The starting design is an 81-residue helical minibinder that finds no well-defined placement on its target, cytochrome c4 from Alcaligenaceae. All structures and outcomes here are computed predictions, untested by experiment.

Target sequence: MKKLLKGLGIAFAFATCTQTALAQDATITPDPKRGELLFTQGDVNRGVIPCFSCHGEGGNSVIATQPSLAGHPAGYIVAQLNNLDLTPEGPQKHRNNYEGFTNSMVMMAVAPALTPQDRADIAAYVSGLKLTGPAKSQNAGDLEFVHRGREIWRAGIPERGVPACAACHGVSGKGMPEQYPFLAGQHPEYLYGQLRAFADGYRNNGGTENMMGTIANRMSIADMKAVADYAAGLR

Starting binder sequence: MNKEVVEEFIEILKEELKKLGVEKDPELQDLLEKMKNAKEPKEFFKNFSDFVKIVEQKGKSTENIFMNTVLFVRKLFKAAQ

The two are predicted to dock like this:
Amino acid sequence: MKKLLKGLGIAFAFATCTQTALAQDATITPDPKRGELLFTQGDVNRGVIPCFSCHGEGGNSVIATQPSLAGHPAGYIVAQLNNLDLTPEGPQKHRNNYEGFTNSMVMMAVAPALTPQDRADIAAYVSGLKLTGPAKSQNAGDLEFVHRGREIWRAGIPERGVPACAACHGVSGKGMPEQYPFLAGQHPEYLYGQLRAFADGYRNNGGTENMMGTIANRMSIADMKAVADYAAGLR
Amino acid sequence: MNKEVVEEFIEILKEELKKLGVEKDPELQDLLEKMKNAKEPKEFFKNFSDFVKIVEQKGKSTENIFMNTVLFVRKLFKAAQ
Repeated sequence: MKKLLKGLGIAFAFATCTQTALAQDATITPDPKRGELLFTQGDVNRGVIPCFSCHGEGGNSVIATQPSLAGHPAGYIVAQLNNLDLTPEGPQKHRNNYEGFTNSMVMMAVAPALTPQDRADIAAYVSGLKLTGPAKSQNAGDLEFVHRGREIWRAGIPERGVPACAACHGVSGKGMPEQYPFLAGQHPEYLYGQLRAFADGYRNNGGTENMMGTIANRMSIADMKAVADYAAGLR
Repeated sequence: MNKEVVEEFIEILKEELKKLGVEKDPELQDLLEKMKNAKEPKEFFKNFSDFVKIVEQKGKSTENIFMNTVLFVRKLFKAAQ
């Protein structure tokens, strides 16, 4: 004569709570297992080449002009894939190739083959990877050069209005969720190329009002090289 | 992968090695053959990654290799439709 109504009320309360929490956010649910398959195998029938062929096993690149992807925030990866898929429709963020400094032309050909779901899945997979083969500082023996790179990283260039890099990218260069990329142990050639692309307007997706473009434009070439080399040495 | 598109790309890479003065390198020639004979995309692109790494280690520019890779990727996508 009792207990038939108790189970029904509890089930409805749990469903209501879980539904409310889930309903607040995404039109796309990331699937890192599908992201792994795309990263390691691609899908030739859709023009999706294996990502590891340029970005390395486990997102650890051995090609100096191709970035390591391991450990980047998922939101950052999705944004890069979107901004490499240039559309002609009005002002928007872009990541263009800068001949002689970057090699984005391959990704500009690849990104359009990736659906929004593909991009979310790949980003979820890659963000969980570890950078186990980091690049090295190429100038560790040049103490003045190393000191300059560290100074810029930790304190910026106040007389030029360049903020400390660590204020956004972290003291160890490991970025921040969703917005600031993992730079520690990245190839110095890649980092320098991106600073040049930001400074010269070939890349304008550098945060609110293209903050990285403004920052890079205020840096000398020598300072860009010094800080890129310092970031490559971070762990 | 479309065999004709792959073989065209292999010939382009051979010509690039000639321009760079490294066409006789036996390791690069072995990787070109492995790419040509790859049975699936993962095998092809693994050998391609090794190929580019060796070109960089020899101090040679990879810019033209990557520019031609754009054309290759587009042709693979088109051929897969």

Each variant makes substitutions in the incumbent, the best binder so far, and replaces it only by ranking better.

## Position 49

What does Ser49Phe do in helix 3? The variant ranks worse, so the starting design stays. Neither version settles reliably on the target, leaving no contacts to explain why an aromatic ring fares worse than a small hydroxyl side chain.

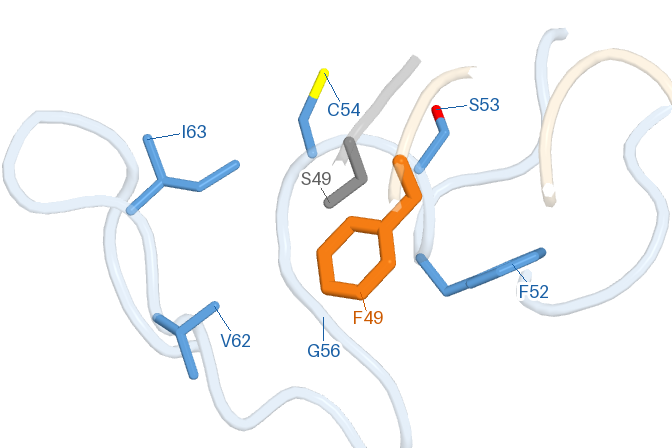
Ser49Phe is shown with the old side chain gray, the new one orange, and target residues including Phe52, Ser53 and Cys54 blue. Dashes in these pictures mark polar contacts in a single prediction; only those that persist from model to model count as bonds in the text.

## Position 56

Does Glu56Asp, a shorter acid in helix 3, matter? Predicted affinity is higher, and this becomes the incumbent. The binder now has a defined placement, with its Asp56 against target Ile63. Since the charge is unchanged, the shorter reach probably fits better.

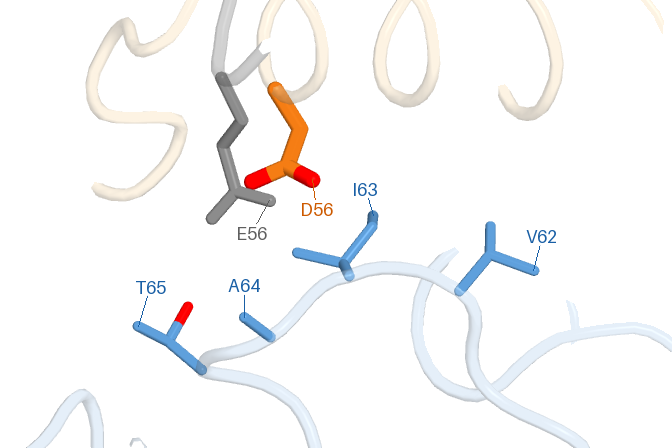
Glu56Asp appears with target Val62, Ile63, Ala64 and Thr65.

## Position 74

How does Arg74Tyr fare in helix 4? It ranks about level, so arginine stays. The arginine hydrogen-bonds to the backbone of target Ala109, whereas tyrosine finds no lasting partner. Binder Leu76 gains contact with target Val44, which may offset the loss.

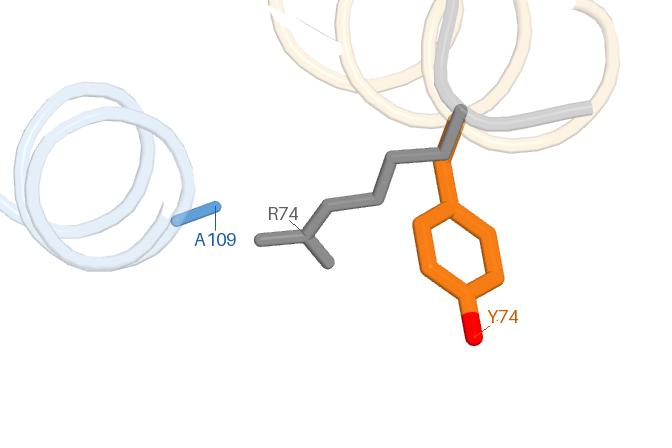
Arg74Tyr is shown beside target Ala109.

## Positions 41 and 63

What happens when Pro41Asn in helix 3 accompanies Glu63Phe in helix 4? The pair outperforms the incumbent in silico, and both are kept. Residue 41 only grazes target Val44, before and after. Binder Glu63 meets just target Asn103, while phenylalanine also reaches Met105 and Val106. Covering those nonpolar side chains plausibly helps, though neither substitution is tested alone.

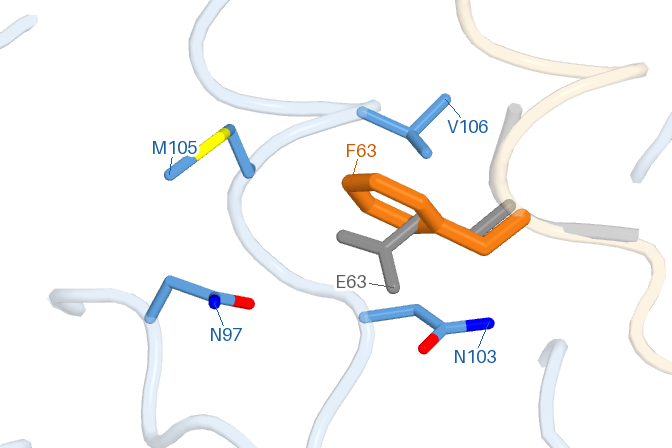
Glu63Phe is drawn with target Asn97, Asn103, Met105 and Val106.

## Position 63

What does adding a hydroxyl through Phe63Tyr do? Predicted affinity is lower, and phenylalanine stays. Tyrosine retains target Asn103 but loses Met105 and Val106, suggesting that its polar tip keeps the ring from settling on this nonpolar patch.

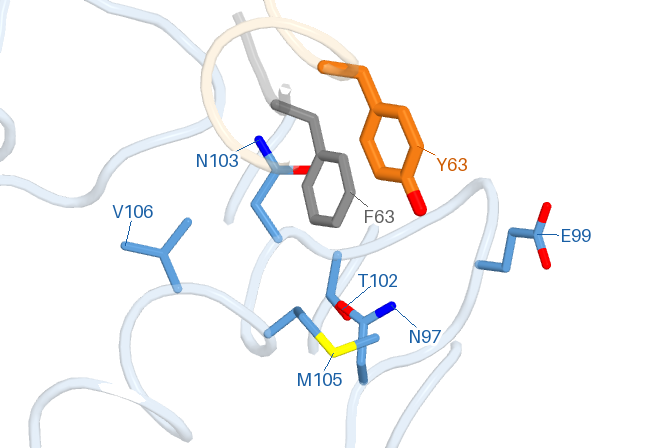
Phe63Tyr appears among target residues including Asn103, Met105 and Val106.

## Position 53

How does helix 3 respond to Lys53Trp? The variant ranks far worse and is dropped. Both side chains rest against target Val62, so contacts do not explain the fall. Losing the charge or adding a bulky, rigid ring may be responsible.

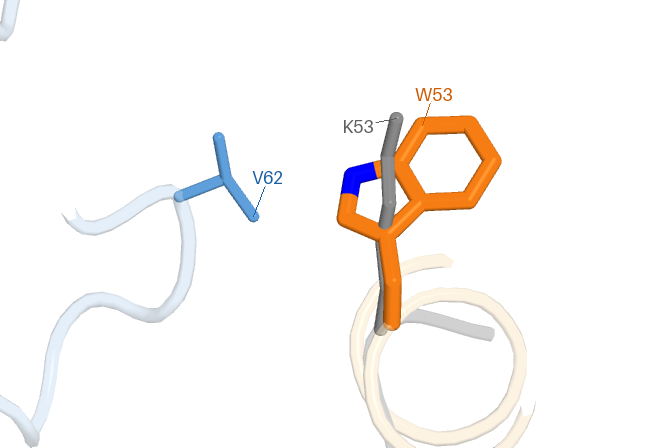
Lys53Trp is shown beside target Val62.

## Positions 69 and 70

What follows from enlarging neighbors in helix 4 with Thr69Met and Val70Leu? Predicted affinity is much lower, and neither is kept. Residue 69 stays on target Ile49. Residue 70 keeps target Val110 but trades Ala109 for Ile49 and Val106.

Elsewhere, binder Phe45, Phe48 and Arg74 lose their packing against target Ile49, Ser53 and Ala109, respectively, while binder Lys46 and Ser49 reach target Phe52 and Ser53. The combined bulk seems to shift both helices.

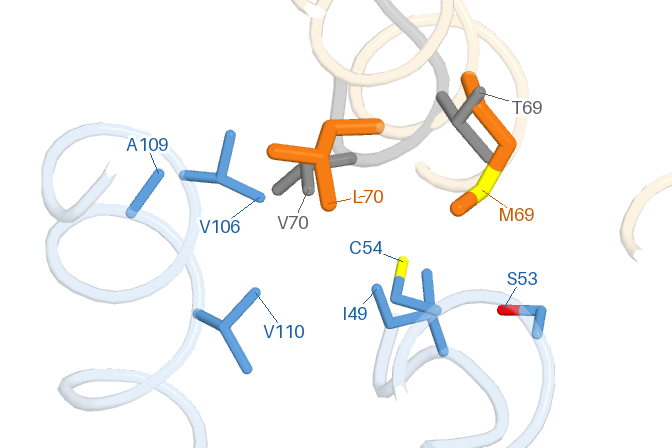
Thr69Met and Val70Leu appear with target residues including Ile49, Val106, Ala109 and Val110.

## Position 53 again

How does the flexible, uncharged side chain of Lys53Met compare? It underperforms in silico, so lysine stays. Contact with target Val62 persists, and binder Leu76 gains target Val44. With methionine and tryptophan both behind lysine, the charged tip may matter in a way these contacts miss.

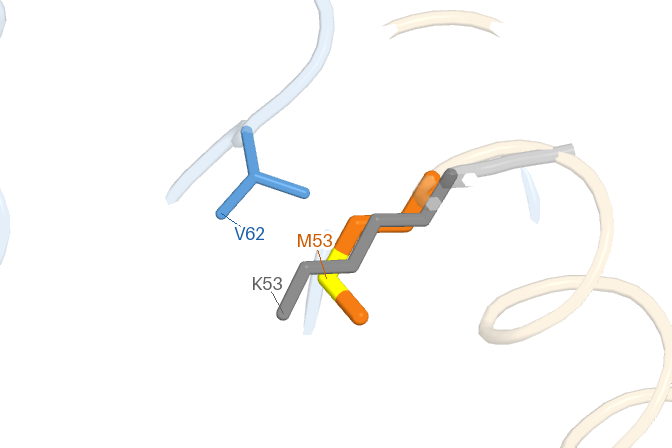
Lys53Met is drawn next to target Val62.

## Position 77

What comes of removing a ring from helix 4 with Phe77Ala? The variant ranks far better and becomes the incumbent. Alanine gives up target Gly47 but keeps Asn45 and Arg46, and binder Phe45 gains target Val44. The ring may have crowded this largely polar stretch, preventing a closer fit.

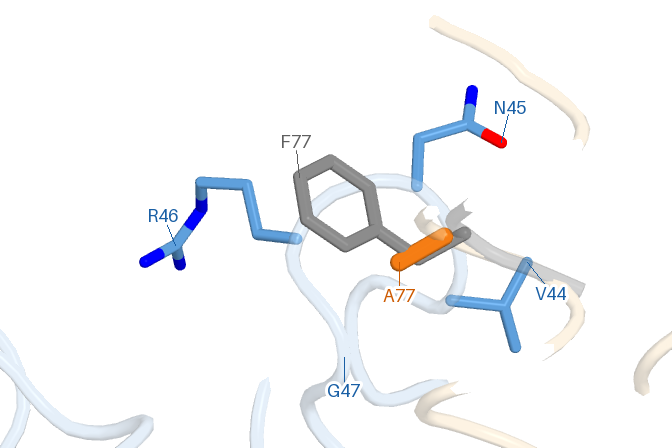
Phe77Ala is shown with target Val44, Asn45, Arg46 and Gly47.

## Position 74 again

What is the effect of Arg74Pro? Predicted affinity is far lower, and arginine remains. Proline loses both the hydrogen bond and the packing with target Ala109. Binder Phe45, Thr69 and Ala77 also part from target Val44, Ile49 and Arg46, respectively, despite gains elsewhere. Tyrosine lost the same bond without an evident penalty, so proline probably distorts helix 4.

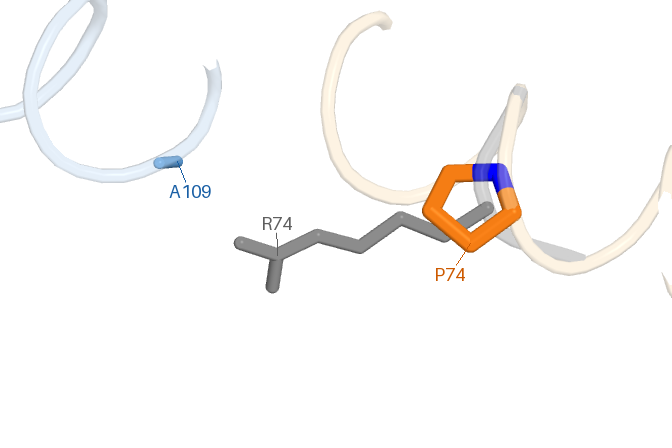
Arg74Pro appears beside target Ala109.

## Position 70

How does Val70Leu do alone? It ranks far worse, so valine stays. Leucine keeps target Val110 but moves from Ala109 to Val106, while binder Val73 loses target Val44 and binder Ala77 loses target Arg46. This site appears too tight for leucine, which could also account for the result with Thr69Met.

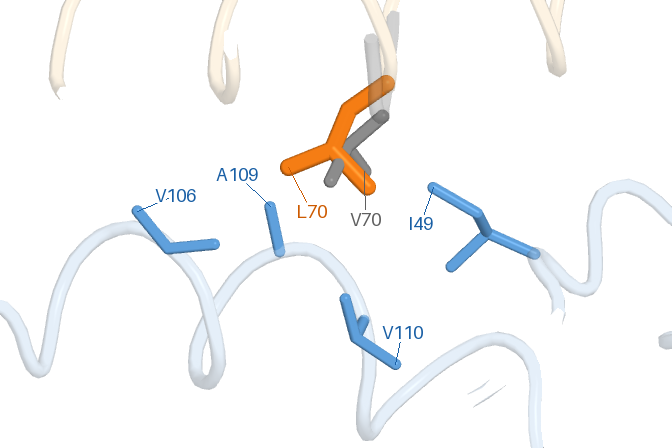
Val70Leu is drawn with target Ile49, Val106, Ala109 and Val110.

## Positions 41 and 80

What do Asn41Asp in helix 3 and Ala80Ser in helix 4 do together? Predicted affinity is essentially unchanged, and neither is kept. Residue 41 still just brushes target Val44, and serine touches target Asn45 more lightly than alanine. Both positions seem peripheral enough to tolerate added polarity.

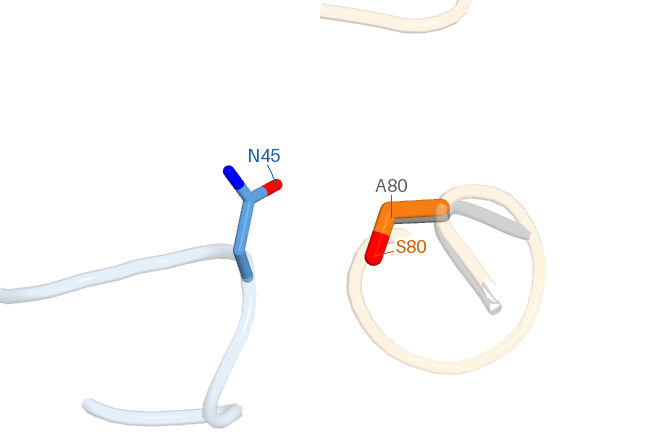
Ala80Ser is shown beside target Asn45.

## Position 23

Does Glu23Pro, in a binder loop, change the ranking? The variant roughly ties with the incumbent, which stays. Neither residue makes persistent contact with the target, and loops often accommodate proline more readily than helices do.

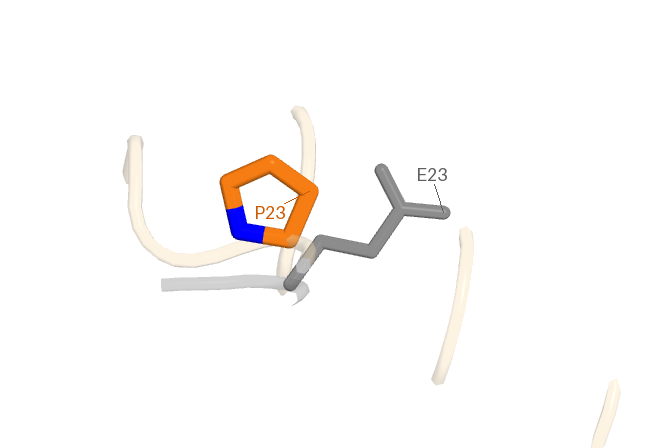
Glu23Pro is shown with no target residue near enough to draw.

## Position 56 again

What if Asp56Glu restores the longer acid? The variant underperforms in silico, and aspartate stays. Glutamate keeps target Ile63 and even adds a hydrogen bond to the backbone of target Ala64. That bond may not repay the cost of ordering a more flexible side chain.

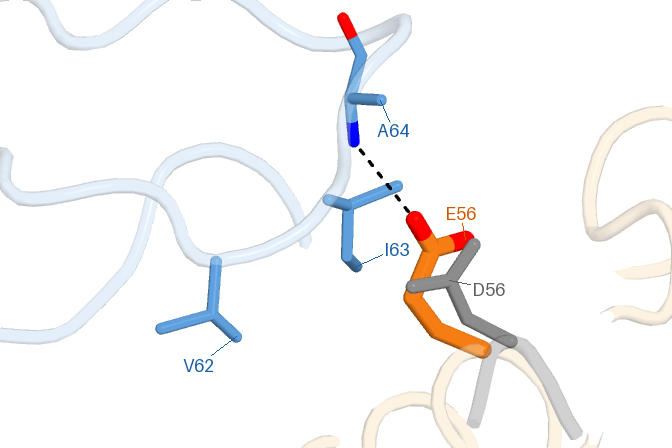
Asp56Glu appears with target Val62, Ile63 and Ala64.

## Position 69

Where does Thr69Leu rank? It comes out about even and is not kept. Leucine, like threonine, lies against target Ile49, so the hydroxyl seems dispensable. Binder Val70 exchanges target Val110 for Ile49, and binder Phe48 leaves target Ser53, suggesting repacking without net benefit.

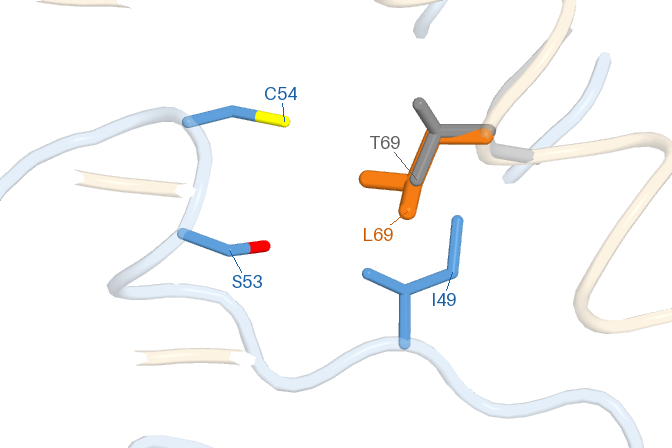
Thr69Leu is drawn with target Ile49, Ser53 and Cys54.

## Position 66

What does Phe66Leu do in helix 4? Predicted affinity hardly moves, so phenylalanine remains. Leucine keeps target Gln66 and Val106 but no longer reaches Cys54 or Ile63. Among other gains and losses, binder Asp56 hydrogen-bonds to the backbone of target Ala64 and binder Met67 meets target Ala109, perhaps compensating.

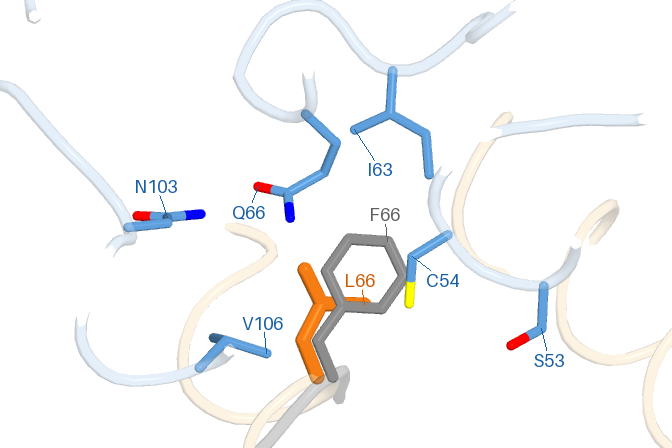
Phe66Leu appears among target residues including Cys54, Ile63, Gln66 and Val106.

## Position 76

Does the altered branching of Leu76Ile matter in helix 4? The two designs perform alike in silico, and leucine stays. Either side chain offers nonpolar surface to target Val44. Binder Met1 also reaches that valine, without apparent benefit.

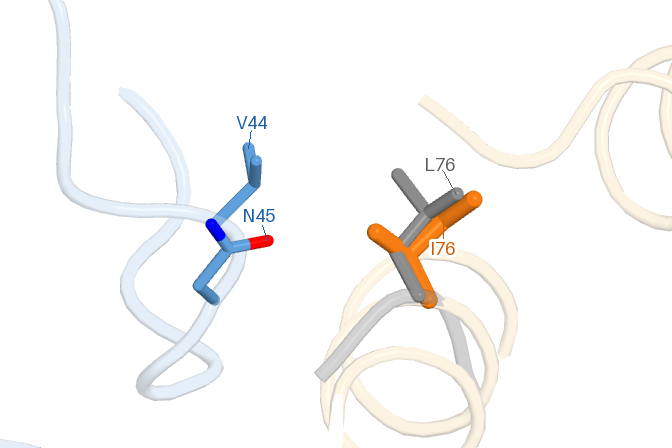
Leu76Ile is shown with target Val44 and Asn45.

## Positions 42 and 66

How does Lys42His in helix 3 combine with Phe66Leu? The ranking is much the same, and neither is kept. Histidine reaches target Phe52, where lysine had no stable partner, while leucine again loses target Cys54 and Ile63. Phe66Leu alone also ties, so the histidine contact appears to add little.

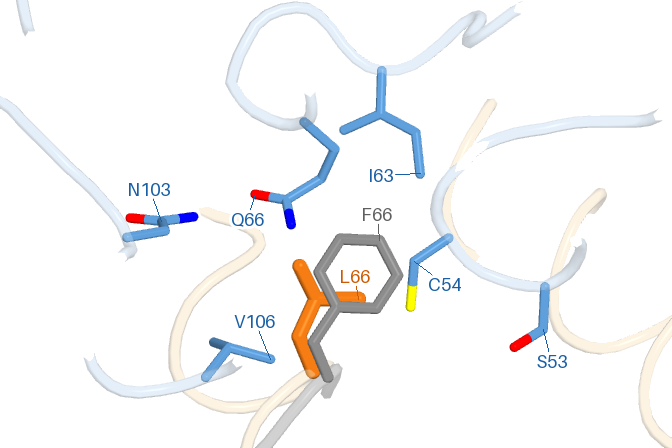
Phe66Leu is drawn with target residues including Ser53, Cys54, Ile63 and Val106.

## The overall best design

The best design carries Pro41Asn, Glu56Asp, Glu63Phe and Phe77Ala. It ranks far better than the start, with a confidently predicted interface formed by helices 3 and 4.

Final binder sequence: MNKEVVEEFIEILKEELKKLGVEKDPELQDLLEKMKNAKENKEFFKNFSDFVKIVDQKGKSTFNIFMNTVLFVRKLAKAAQ

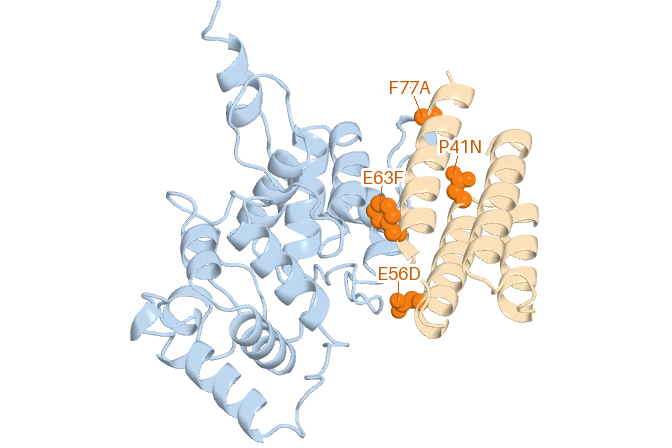
The final complex shows the target in pale blue and the binder in pale orange, with side chains that differ from the start as orange spheres.

The predictions favor a mostly nonpolar face with carefully sized side chains. Binder Phe45, Thr69, Val73 and Leu76 cover the target patch around Val44 and Ile49. Binder Phe63, Met67 and Val70 cover target Met105, Val106, Ala109 and Val110, while binder Phe48, Val52 and Phe66 span target Ser53, Cys54 and Ile63.

On the binder, the preferred choices are a short acid at 56, lysine at 53, a ring without a hydroxyl at 63, compact valine at 70 and small alanine at 77. Positions 66, 69 and 76 tolerate the aliphatic alternatives tried. The predictions argue against extra bulk at 70 and 77, nonpolar replacements at 53, proline at 74 and, at least in the starting design, phenylalanine at 49.